The target is a YhcH/YjgK/YiaL family protein from a Thermoplasmata archaeon, and the stretch used here may be only one domain of it. The binder is a nanobody, a single antibody domain that reaches its target mainly through three loops, CDR1, CDR2 and CDR3. Every structure and every outcome below is computed from modeled complexes of the two proteins, not measured at the bench.

Target sequence: MIFDEITHFTMYTPLSRSFKDSFEFLMSRDFALEKPQRYEIGSEGIYAIPQEYTPKKKADRSIESHHKYIDIQFMVEGEEYLGYAYKNNLKSCGYDKEHDTEILTGDITLLPFRKNHFAILFPEDAHMPGVKSSGSTKTVKKIVIKVPVGELLKKDEH

The site is a patch of strands edged by helix and loop residues, and its chemistry is mixed. I103 and Y53 offer greasy or aromatic surface, K56, K58, R61 and K91 bring positive charge, and D60, E64 and D96 bring negative charge. Exposed backbone along the strands offers hydrogen bonds as well.

Starting nanobody: EVQLVESGGGLVQAGGSLRLSCAASGFGSSYTLMTWYRQAPGKEREWVAAIFFSGKHKYADSVKGRFTISRDNSKNTVYLQMNSLKPEDTAVYYCNVIEYDHSAPLDLYWGQGTQVTVSS

Modelled complex:
Amino acid sequence: MIFDEITHFTMYTPLSRSFKDSFEFLMSRDFALEKPQRYEIGSEGIYAIPQEYTPKKKADRSIESHHKYIDIQFMVEGEEYLGYAYKNNLKSCGYDKEHDTEILTGDITLLPFRKNHFAILFPEDAHMPGVKSSGSTKTVKKIVIKVPVGELLKKDEH
Amino acid sequence: EVQLVESGGGLVQAGGSLRLSCAASGFGSSYTLMTWYRQAPGKEREWVAAIFFSGKHKYADSVKGRFTISRDNSKNTVYLQMNSLKPEDTAVYYCNVIEYDHSAPLDLYWGQGTQVTVSS
């Protein structure tokens, strides 16, 4: 897992063209005004989904991982806890190919996820998003970018 | 909104059988993962079994071969057939459902639970 402030994004753009395109998309607009809709990024199957929701208790959230996509999650407004664990320390409840979602159970560590921070979650990074911080009922605005794993590994040359 | 009703719990002698039901309503997604958990007194909640909308399923090692999960998608109902029950199966059994929503993180919806007591 990579977890950092958005001001440091240039440390991670050299890792792949897909990350460069994703961070340039995040920097290109004011997501405080964006509606929940899918945005296509480039032509290689990268897409973004704006989310707006109220975080819930840990007990009402699920631990998940993805096999086909890398998540770049960016906090536009508000705050939550993001749960993290290394997937191999958890037990799998099964994988849904249609939604690219594995459900897991086990121990998870909660990290404060605040405005202007991002997380990059690889297939090995099990996560529980949307956990409320103590006493808060405020909504969050978050952008989730889906980067195909195959695009991360393809051609970056020269 | 999403409502889950568990039923079929009760008192049974060791070696006996029970069939639990979980009826779900109020969700708008065409896809649901439905799951059984249990919690014995003084213990942590334990995952038992899960079934996808497709009918694919998985069991915890502690119940494999004794429990069978199934679903009736026309009734949005999941069943847990529990055979060869042991005193250590004594717990409150909870169902949950997971609904996919592209605009939010995965939500779990829980029922109130049904008590299963296995006497020796």

Residues in both chains are counted straight along the sequences shown, not by an antibody numbering scheme. In the starting model, the binder's CDR2 residue F52 lies against target residues G94, Y95 and D96, while L33 in CDR1 and I98 in CDR3 both touch target I103. The rest of CDR3 does much of the work: Y100 sits on H99 and T101, P105 on Y53, R61 and P129, and L106 on S62 and E64. Binder D107 forms salt bridges with target K56 and R61, and L108 pairs backbone to backbone with D60.

The first mutant carries two substitutions, A50I in CDR2 and Y100L in CDR3, and the prediction rates it level with the starting design. Binder A50 hardly reaches the target, whereas I50 rests on C93 and I103. L100 keeps the old contacts with H99 and T101 and adds D96. The extra contact brings no predicted gain, and the contacts do not say why. The starting design remains the working design, with A50 and Y100.

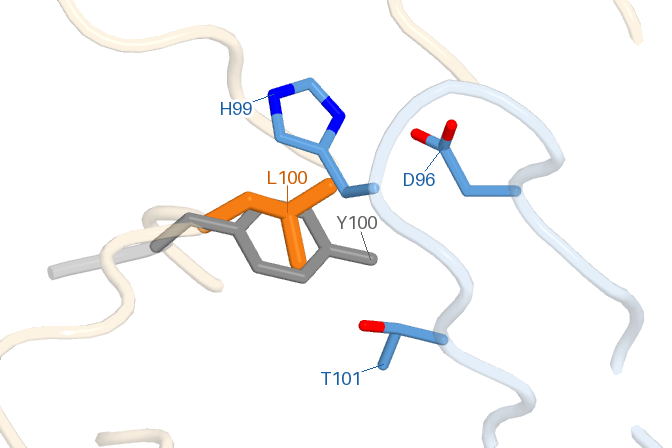
Close-up of Y100L, with the old side chain in gray, the new one in orange and target residues D96, H99 and T101 in blue. In every panel, a dashed line is a polar contact in that particular model; the discussion ignores those that don't recur across predictions.

The next mutant has a single substitution, F52W in CDR2, and it is a poorer predicted binder than the working design. F52 lies on target residues G94, Y95 and D96; W52 trades Y95 for C93. Elsewhere, binder K56 gains a hydrogen bond to the backbone of Y95. Losing the contact between two aromatic rings may be part of the cost. F52 stays.

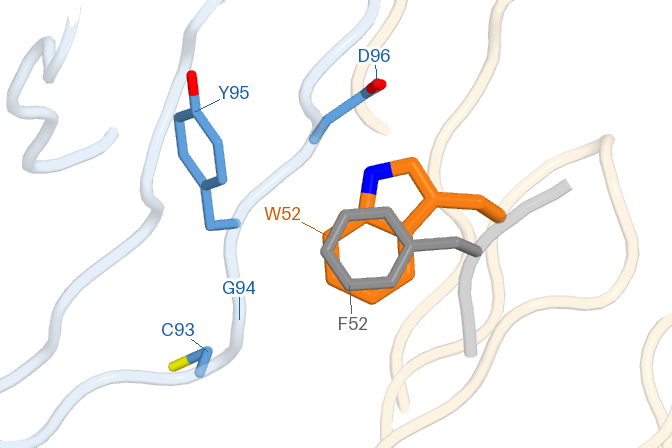
Close-up of F52W near target residues C93, G94, Y95 and D96.

Four substitutions come together in the following mutant: F52W and K58N in CDR2, Y100R and P105L in CDR3. This one comes out ahead in the prediction. W52 now touches G94, Y95, D96 and I103. Binder K58 gives up its hydrogen bond to the backbone of S92, and N58 makes only slight contact there. R100 forms a salt bridge with target E64 and a hydrogen bond with T101, while L105 covers the same three residues as P105 did. Binder S103 also settles against Y53 and bonds to the backbone of E52. The new pairing of opposite charges at R100 is a plausible contributor, but the four changes are not separated here. All four join the working design.

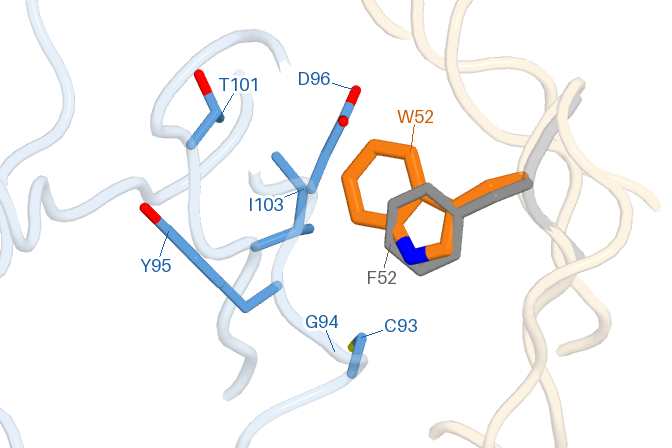
Close-up of F52W, modeled alongside three other substitutions, near target residues C93, G94, Y95, D96, T101 and I103.

Another set of four follows: L33V in CDR1, K56G in CDR2, and I98L and L105W in CDR3. By the score this mutant is far inferior, and the model cannot settle on a trustworthy placement for it. In the working design, binder L33 and I98 both touch I103, K56 bonds to the backbone of Y95, and L105 covers Y53, R61 and P129. Glycine has no side chain with which to replace the lysine's bond, which may hurt, though any of the four could be responsible. None is kept.

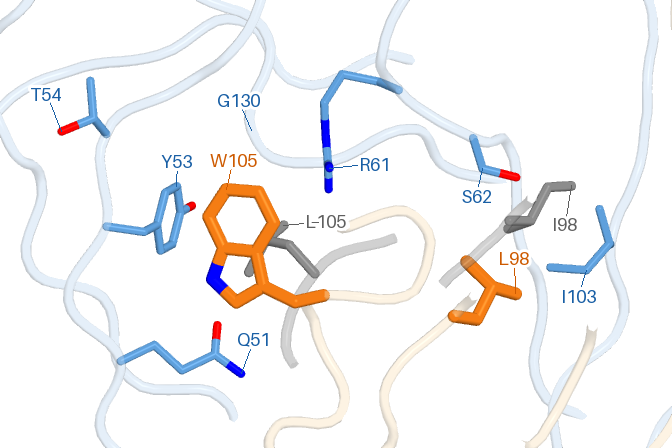
Close-up of L105W and I98L near target residues Q51, Y53, T54, R61, S62, I103 and G130.

I98V is tested alone, and the calculation neither favors nor disfavors it. I98 touches target S62 and I103; V98 keeps only I103, where binder L106 now joins it. The salt bridge from R100 to E64 and the contact of L105 with P129 both drop out of this model. Valine is a slightly smaller greasy residue, so it probably still suits I103, but why the other losses carry no penalty is unclear. I98 remains.

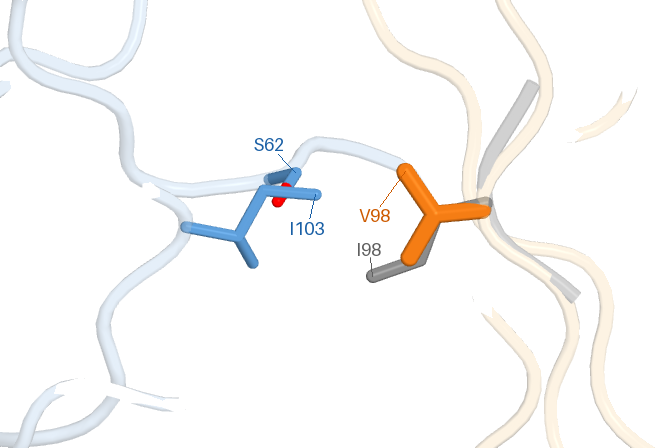
Close-up of I98V near target residues S62 and I103.

Next come two neighbors in CDR3, L106R and D107E. The pair is strongly disfavored by the calculation, with no reliable docked arrangement. Binder L106 normally rests on S62 and E64, and D107 bridges to K56 and R61. Glutamate keeps the negative charge but is longer, while arginine puts a charge where a greasy side chain was. Either change, or both, could be at fault. L106 and D107 stay.

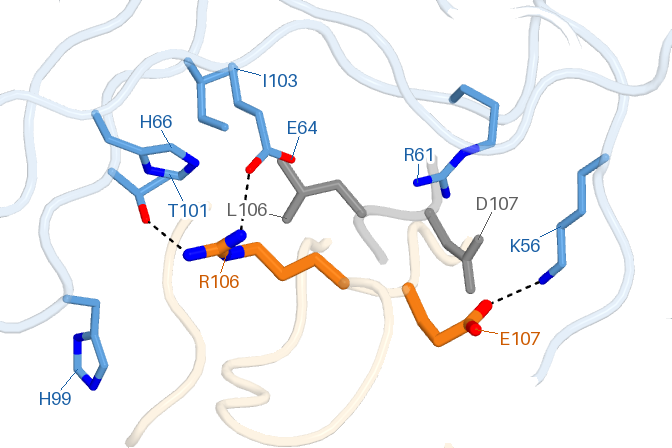
Close-up of L106R and D107E near target residues K56, R61, E64, H66, H99, T101 and I103.

A broader mutant combines L33Y in CDR1, N58F in CDR2, and L105N and D107W in CDR3. It falls far behind in the prediction, and the modeled interface is not dependable. Of the residues replaced, N58 makes only slight contact, while L33 touches I103, L105 covers Y53, R61 and P129, and D107 holds its two salt bridges. Tryptophan carries no charge to offer target K56 and R61, a likely cost, though the set cannot be untangled. The working design is unchanged.

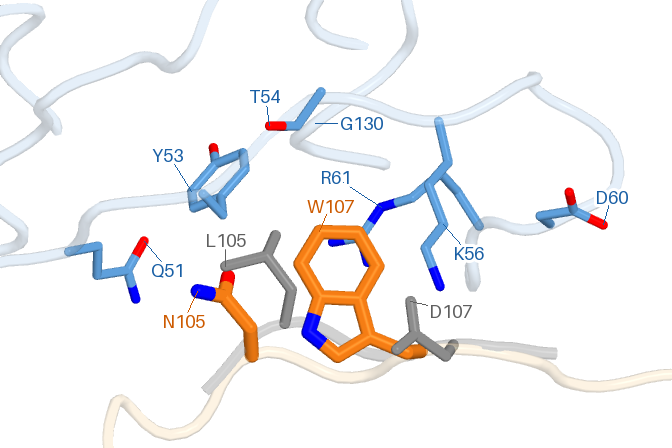
Close-up of D107W and L105N near target residues Q51, Y53, T54, K56, D60, R61 and G130.

I98R and L106S are tried as a pair in CDR3, and together they are predicted to be severely harmful. Again there is no binding pose to rely on. I98 sits on S62 and I103, and L106 on S62 and E64. Both substitutions replace greasy side chains with polar or charged ones, which probably suits I103 in particular less well. I98 and L106 are retained.

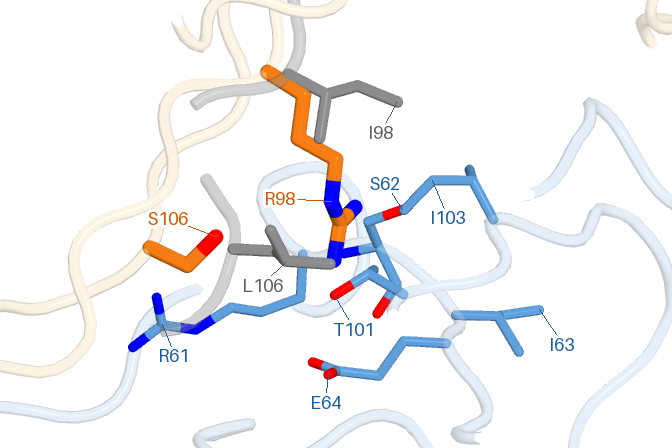
Close-up of I98R and L106S, with the mutant laid onto the earlier design's pose, near target residues R61, S62, I63, E64, T101 and I103.

The mutant with W52H in CDR2 and D101W in CDR3 is a much poorer predicted binder, and its position on the target is left unresolved. W52 spreads over G94, Y95, D96 and I103, whereas D101 only grazes R61. Histidine is smaller and more polar than tryptophan, so it may cover that surface less well, but the bulky W101 could matter just as much. Neither is adopted.

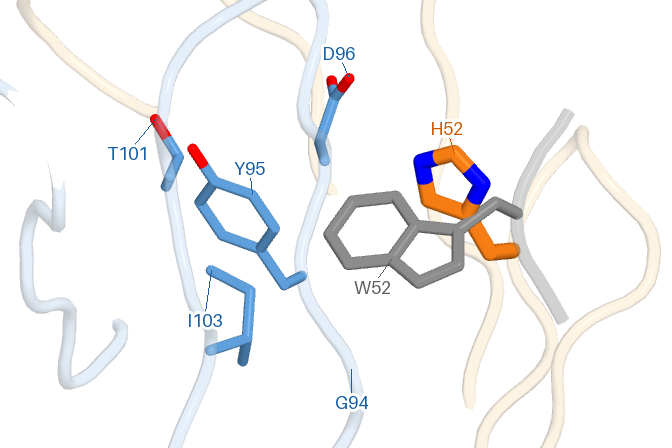
Close-up of W52H near target residues G94, Y95, D96, T101 and I103.

Four more substitutions arrive at once: K56W in CDR2, with R100S, L105Y and D107W in CDR3. The score puts this mutant far below the working design, without a believable interface. R100S removes the positive charge that faces target E64, and D107W removes the negative charge that faces K56 and R61. Losing both charge pairings is a reasonable suspect, but K56W and L105Y cannot be cleared. All four are dropped.

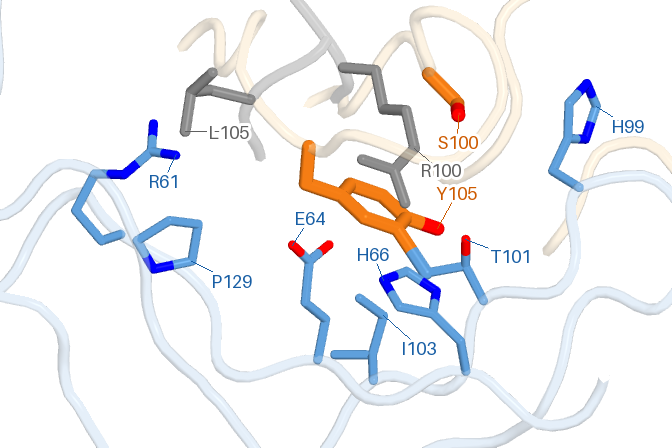
Close-up of L105Y and R100S near target residues R61, E64, H66, H99, T101, I103 and P129.

S103L and L106F, both in CDR3, form the next pair, and the calculation disfavors them heavily. The complex finds no convincing arrangement. S103 touches Y53, and its side chain bonds to the backbone of E52; leucine cannot make that side-chain bond, which may explain some of the drop. L106F stays greasy but is larger, and its share is unknown. S103 and L106 remain.

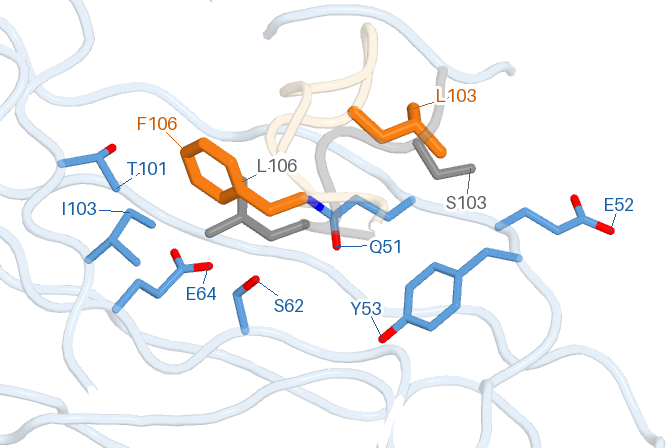
Close-up of L106F and S103L near target residues Q51, E52, Y53, S62, E64, T101 and I103.

The mutant with W52F in CDR2 and L108N in CDR3 is superior by the score. F52 returns to G94, Y95 and D96, giving up I103. N108 keeps the backbone pairing with D60 and adds a side-chain hydrogen bond to the backbone of R61, something leucine cannot do. That polar contact may help, although the two changes are scored together. F52 and N108 both enter the working design.

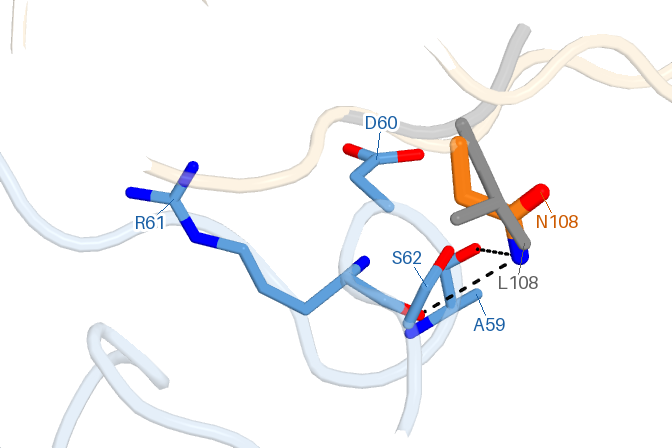
Close-up of L108N near target residues A59, D60, R61 and S62.

L33V now appears alone in CDR1, and it is predicted to be helpful. V33 makes less contact with I103 than L33 did, yet binder F52 now reaches I103 and Y31 lies on H99. A smaller side chain may let its neighbors settle closer, though that is only an inference. V33 is carried forward.

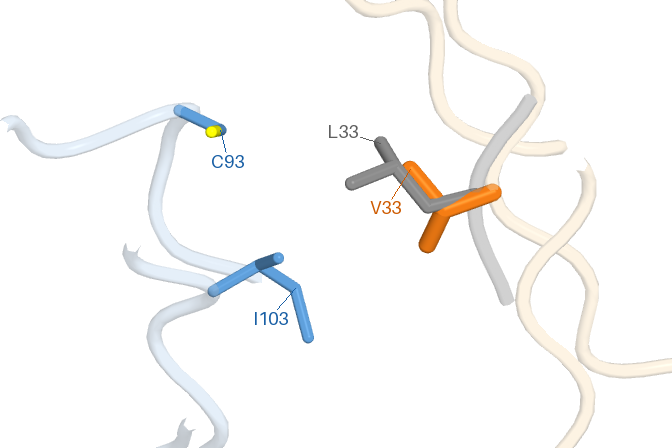
Close-up of L33V near target residues C93 and I103.

F52W returns as a lone substitution, and this time the prediction finds no real difference. W52 keeps G94 and D96 but loses Y95 and I103, and binder E44 ends up near D107, a pair of like charges. Those changes look unhelpful, so the contacts do not explain the even result. F52 stays.

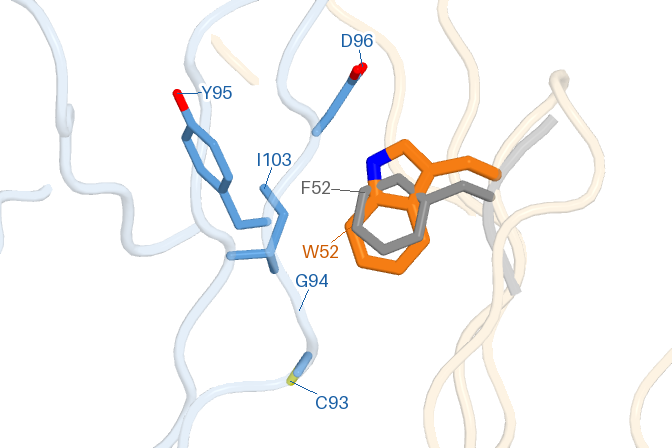
Close-up of F52W near target residues C93, G94, Y95, D96 and I103.

S29D in CDR1 and N108Q in CDR3 are made together, and the mutant is a better predicted binder. Residue 29 has no steady contact with the target either before or after. Q108 keeps the backbone pairing with D60, and its side chain bonds to the backbone of both A59 and R61; L106 also gains a backbone pairing with S62. Glutamine's longer polar side chain may account for some of the gain, but D29 has not been tested apart from it. Both are kept.

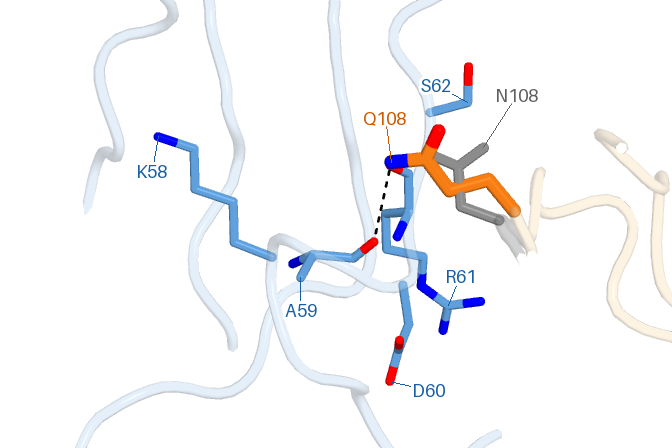
Close-up of N108Q near target residues K58, A59, D60, R61 and S62.

This mutant is the overall best, and the calculation places it far ahead of the starting design. It differs from the start by S29D, L33V, K58N, Y100R, P105L and L108Q.

Final sequence: EVQLVESGGGLVQAGGSLRLSCAASGFGDSYTVMTWYRQAPGKEREWVAAIFFSGKHNYADSVKGRFTISRDNSKNTVYLQMNSLKPEDTAVYYCNVIERDHSALLDQYWGQGTQVTVSS

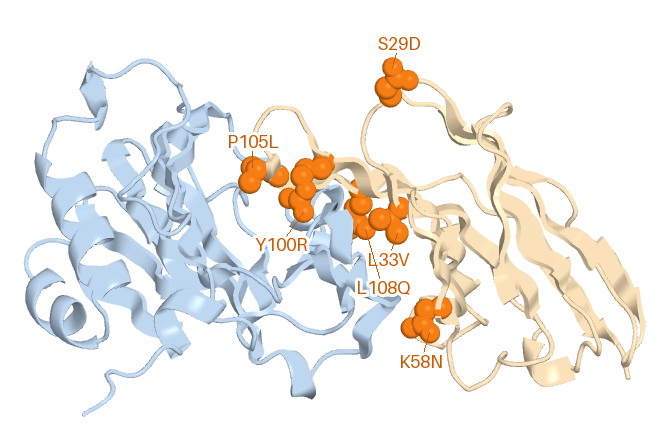
The whole final complex, with the target in pale blue, the binder in pale orange, and side chains that differ from the start as orange spheres.

What does this target want from a binder? In CDR2, the predictions favor a large aromatic residue at position 52, against G94, Y95 and D96. Phenylalanine is the safer choice, since tryptophan alone is once worse and once even. In CDR1, valine at 33 beats leucine when tested alone. At 98, isoleucine and valine score alike beside I103, while arginine appears only in a failed pair.

The rest of CDR3 calls for charges matched to the target. Arginine at 100 can pair with E64, and aspartate at 107 with K56 and R61; every mutant that replaces D107 fails, though always with other changes. Leucine at 105 suits the surface of Y53, R61 and P129, and leucine at 106 is best left alone, since arginine, serine and phenylalanine all appear in failed pairs. Serine at 103 offers a small polar contact near Y53 and E52. At 108, an amide side chain that reaches the backbone around R61 is present in both mutants that improve on their predecessors there, again with company. What the predictions advise against is disturbing several of these CDR3 contacts at once.